This site posed a mixed chemical problem: leucine, methionine and aromatic side chains lay on helices among acidic residues, next to polar loops. A binder had to cover the greasy surface while accommodating the charges and hydrogen-bonding groups around it.

The target was a response regulator receiver protein from Bacteroidota: MIKSNPKIFIVDDELLLSEMLTDYLKDQYEGFQIQSFSTGEACLQSLGEQPDVVVLDYYLNSKERDAANGIDILKQIKKRKRALPVIMLSSQESYGTAAQTIMYGAVHYVIKGQDAFKEIFELIKANV

The starting binder was a nanobody: EVQLVESGGRLVRTGGSLRLSCAASGFTFSDYLMGWFRQAPGKEREVVAAILSDGKTTTHASFVKGRFTISRDNAKNTVYLQMNSLKPEDTAVYYCAAALNVGGFKAEDFDYWGQGTQVTVSS

All structures and effects on binding came from a model's assessment of the interface, not from measurement. Below, target residues are labelled as such, and the rest belong to the nanobody. Each step began from the parent sequence, meaning the best design so far.

## Step 1: S53H and G103K

S53 in CDR2 grazed target Q114, and G103 in CDR3 grazed target L17. Changing both was computed to be favorable, and the result became the parent sequence. H53 lightly touched target Q114 and D115, while K103 rested against target S91. Elsewhere, L33 reached target M20 and T59 hydrogen-bonded to the backbone of target L16, although K106 lost its salt bridge to target E14. Broader coverage probably helped, but neither change was tested alone.

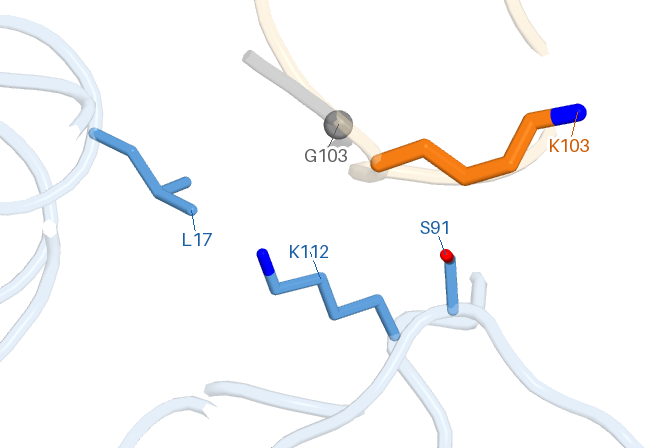
G103K near target L17, S91 and K112, with the old side chain gray, the new one orange and target residues blue. In every panel, a dashed line is a polar contact in that particular model; only those that persist from model to model count as bonds in the text.

## Step 2: D54Q and F105Y

D54 in CDR2 brushed target Y24. F105 in CDR3 lay on target L16, L17 and M20, with a backbone hydrogen bond to target E14. The pair was computed to be strongly unfavorable and was dropped. No reliable pose emerged, though a hydroxyl could be costly to bury on that hydrophobic patch.

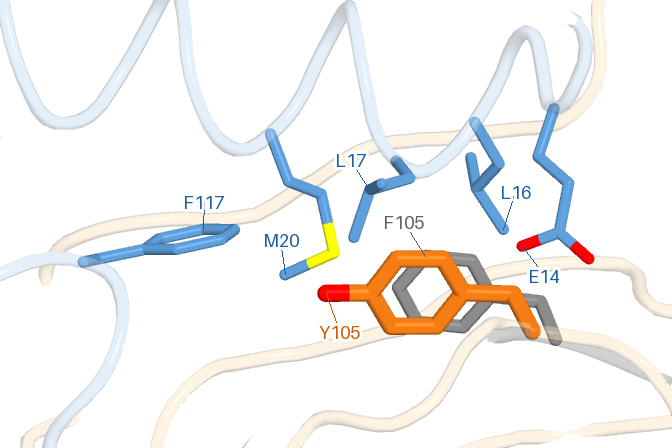
F105Y with target E14, L16, L17, M20 and F117.

## Step 3: L33V and F105W

L33 in CDR1 shared target M20 with F105. Replacing them was also computed to be highly unfavorable, leaving the parent sequence in place. The model could not place this variant with confidence. Valine may have been too short, tryptophan too bulky, or both.

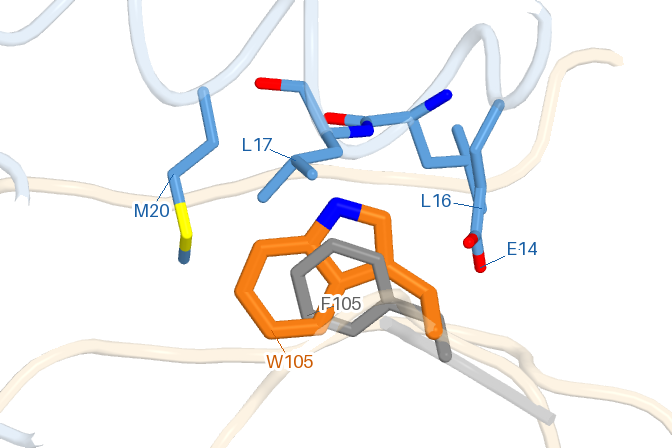
F105W laid onto the earlier design's pose, beside target E14, L16, L17 and M20.

## Step 4: K106R

K106 in CDR3 made only glancing contact with target E14. Arginine was computed to be strongly unfavorable, so lysine stayed. R106 skimmed target E14 and S62, while L33 lost target M20 and K103 lost target S91. The charge was unchanged, so the larger guanidinium group may have disturbed packing elsewhere.

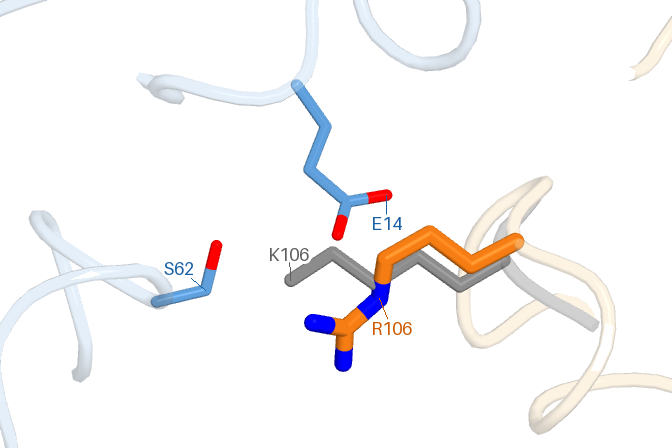
K106R beside target E14 and S62.

## Step 5: K103E

K103 had rested against target S91. Reversing its charge was computed to be very unfavorable, and the change was discarded. There was no dependable pose to inspect, but repulsion from acidic groups such as target E14 was a plausible cause.

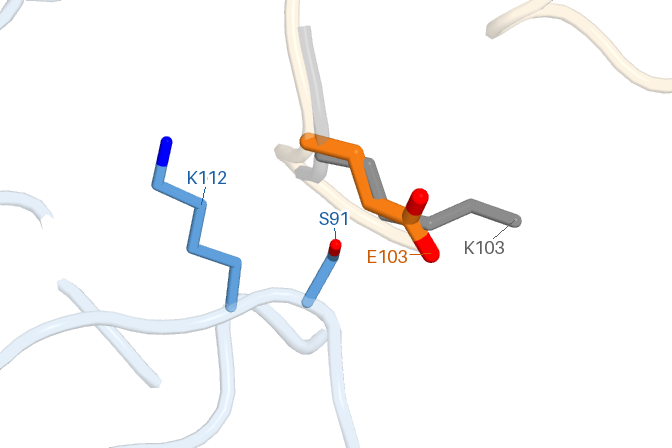
K103E with target S91 and K112.

## Step 6: H53D and N101F

H53 brushed target Q114 and D115. N101 in CDR3 sat against target G113 and hydrogen-bonded to the backbone of target Q114. This combination, computed to be strongly unfavorable, was set aside, and its pose was uncertain. Phenylalanine cannot supply asparagine's side-chain hydrogen bond, and aspartate might have repelled target D115.

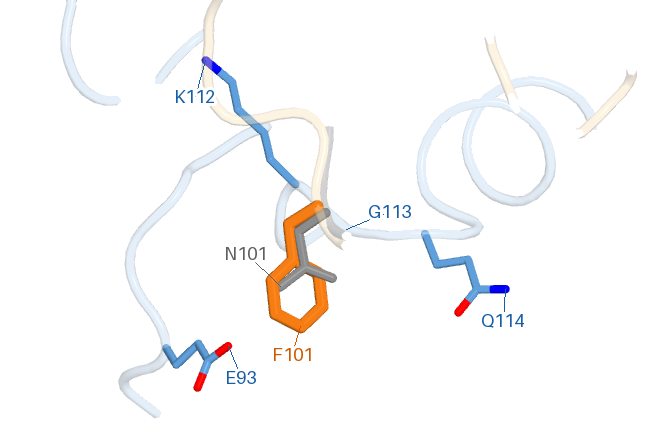
N101F among target E93, K112, G113 and Q114.

## Step 7: D54N and L100Y

D54 lay at the edge of target Y24, and L100 in CDR3 leaned on target Q114. Together the changes were computed to be favorable, and both entered the parent sequence. The new residues kept the same partners, while the backbone of D31 gained a hydrogen bond to target Q114. Tyrosine may have steadied that glutamine, or removing a negative charge may have suited this acidic surface.

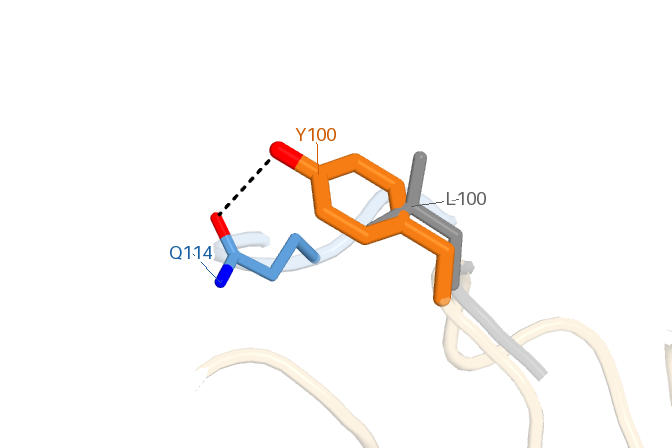
L100Y next to target Q114.

## Step 8: L52I and G104N

L52 in CDR2 pressed against target Y24, while G104 in CDR3 just reached target E14. The variant was computed to be far less favorable and was not kept. Without a trustworthy pose, I could only guess that isoleucine's branching fitted poorly or that the loop needed glycine's flexibility.

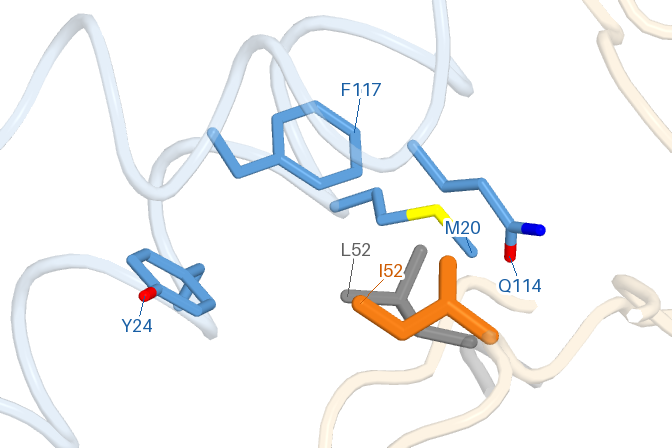
L52I with target M20, Y24, Q114 and F117.

## Step 9: D31E and T57I

D31 in CDR1 bonded to target Q114 through its backbone, and T57 in CDR2 contacted target M20, D23 and Y24. The changes were computed to be strongly unfavorable and were abandoned. E31 kept its bond and I57 additionally reached target D27, but the hydrogen bonds from T58 to target D23 and from T59 to target L16 disappeared. The bigger side chain at 57 may have displaced this stretch of CDR2.

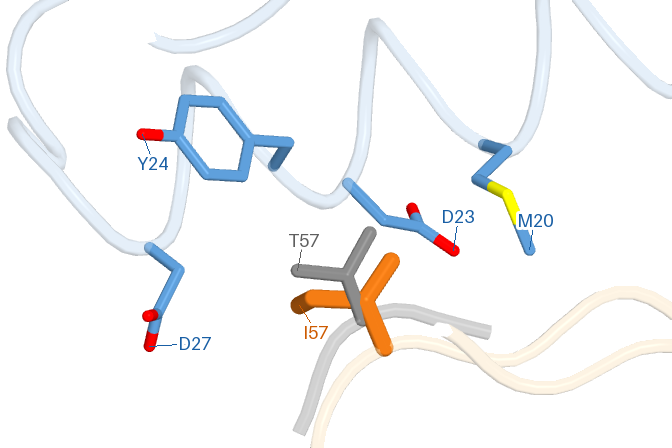
T57I against target M20, D23, Y24 and D27.

## Step 10: H53S and V102I

H53 skimmed target Q114 and D115. V102 in CDR3 touched target F117 and shared a main-chain hydrogen bond with target G113. The pair was computed to be unfavorable, so the parent sequence stood. S53 had no stable contact, and I102 retained target F117 without the main-chain bond. Either loss could have mattered.

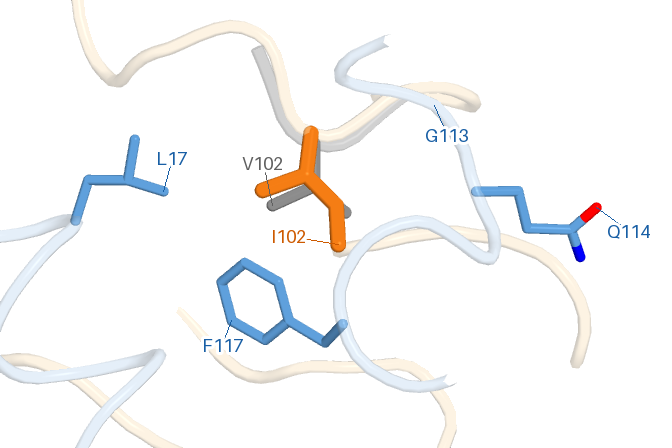
V102I near target L17, G113, Q114 and F117.

## Step 11: N54Y and K106R

N54 and K106 lightly touched target Y24 and E14, respectively. Their replacement was computed to be highly unfavorable and went no further. Y54 nevertheless spread over target Y24, D115, F117 and K118, and R106 formed a salt bridge with target E14. Loss of the T58 and T59 hydrogen bonds may have outweighed those gains, and K106R had already fared badly alone.

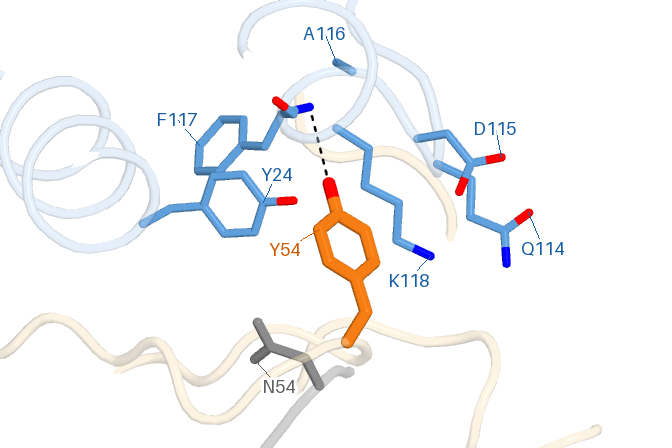
N54Y with target Y24 and the stretch from Q114 to K118.

## Step 12: N54Y and T58N

N54 grazed target Y24, and the backbone of T58 in CDR2 bonded to target D23. This pairing was computed to be unfavorable and was also dropped. Y54 covered target Y24, F117 and K118, but N58 only brushed target M20 and D23, and T59 lost its bond to target L16. Both tyrosine variants thus lost the same hydrogen bonds, suggesting a shifted CDR2, although neither isolated N54Y.

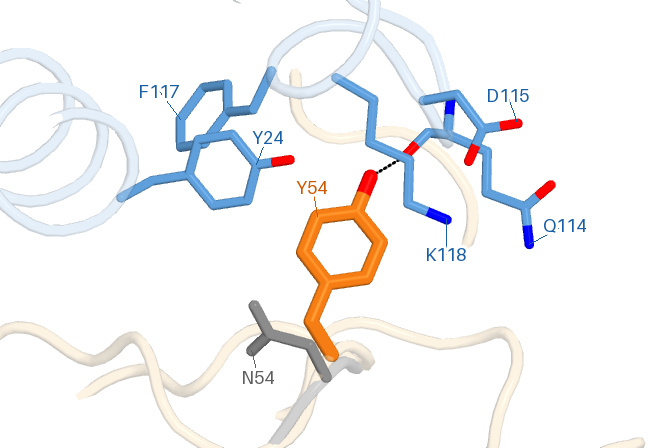
N54Y beside target Y24, Q114, D115, F117 and K118.

## Step 13: F105L

F105 covered target L16, L17 and M20. Leucine was computed to be favorable and joined the parent sequence. L105 contacted target L16 and M20 and made a backbone hydrogen bond to target E14, while L52 gained target M20. This change stood alone and so earned the credit. A smaller hydrophobe probably let the surfaces settle together better.

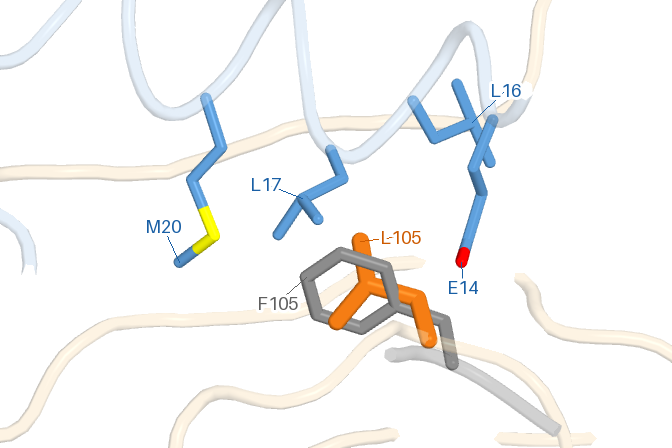
F105L with target E14, L16, L17 and M20.

## Step 14: D31L and N101D

D31 and N101 both hydrogen-bonded to target Q114, and N101 also touched target G113. The outcome was computed to be roughly neutral, and the parent sequence was retained. Those contacts all survived, probably because position 31 used its backbone and aspartate closely resembles asparagine in shape.

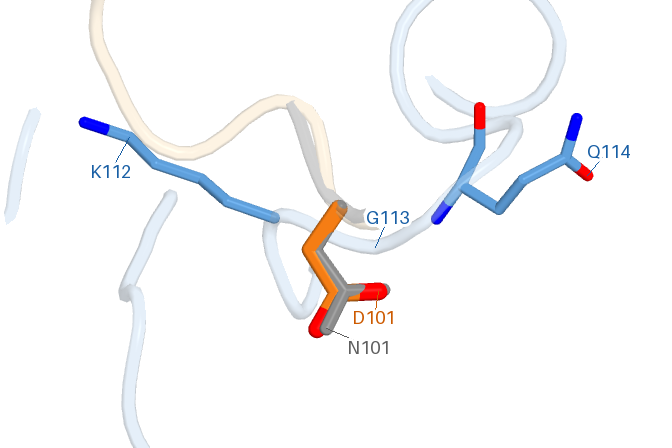
N101D alongside target K112, G113 and Q114.

## Step 15: L33F and G104D

L33 rested on target M20, and G104 grazed target E14 and L17. These changes were computed to be strongly unfavorable and were discarded. The model found no convincing pose. Phenylalanine might have crowded the methionine, while aspartate could have strained the loop or repelled target E14.

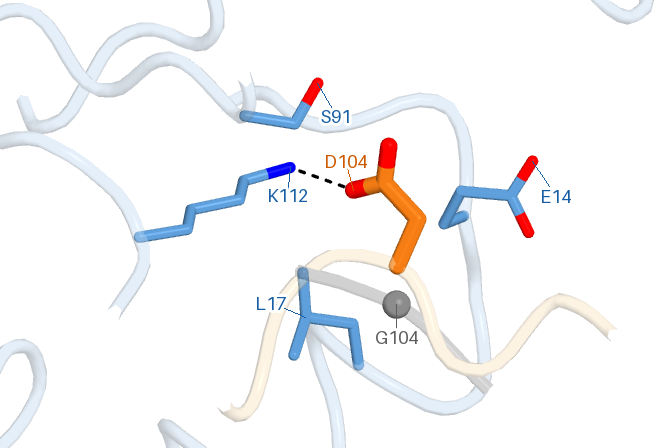
G104D near target E14, L17, S91 and K112.

## Step 16: Y100S and L105I

Y100 leaned on target Q114, and L105 on target L16 and M20. The pair was computed to be very unfavorable and was not adopted. S100 scarcely reached target Q114, and I105 lost target M20. N101 lost its hydrogen bond, and the main-chain bond of V102 moved from target G113 to K112, suggesting that CDR3 had slipped.

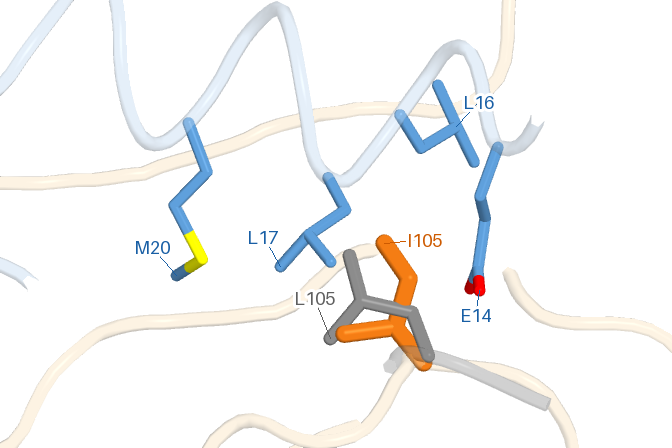
L105I with target E14, L16, L17 and M20.

## The resulting design

The best design carried S53H, D54N, L100Y, G103K and F105L. It was computed to be far more favorable than the start, with a confidently predicted interface.

Its sequence was: EVQLVESGGRLVRTGGSLRLSCAASGFTFSDYLMGWFRQAPGKEREVVAAILHNGKTTTHASFVKGRFTISRDNAKNTVYLQMNSLKPEDTAVYYCAAAYNVKGLKAEDFDYWGQGTQVTVSS

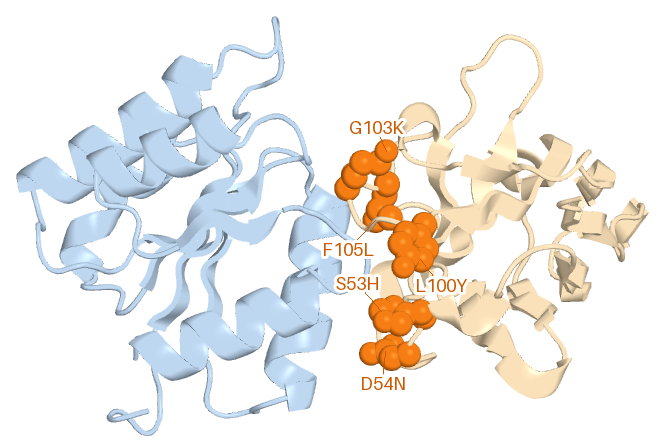
The whole final complex, with the target pale blue, the binder pale orange and side chains that differ from the start as orange spheres.

The predictions favored medium-sized aliphatic side chains over the hydrophobic patch: L33, L52 and L105 around target M20, and V102 against target F117. Polar contacts framed that patch. T57, T58 and T59 lay along the helix bearing target L16 and D23, K65 paired with target E19, and D31, N101 and V102 hydrogen-bonded to target G113 or Q114. The preferred background also had rings at 53 and 100, neutral asparagine at 54, glycine at 104 and lysines at 103 and 106.

The clearest things to avoid, according to the model, were glutamate at 103 and arginine at 106. Paired changes also argued, less directly, against larger aromatics at 105 and isoleucine at 52, 57, 102 or 105. Added side-chain contact was not favored when it came with the loss of the CDR2 hydrogen bonds.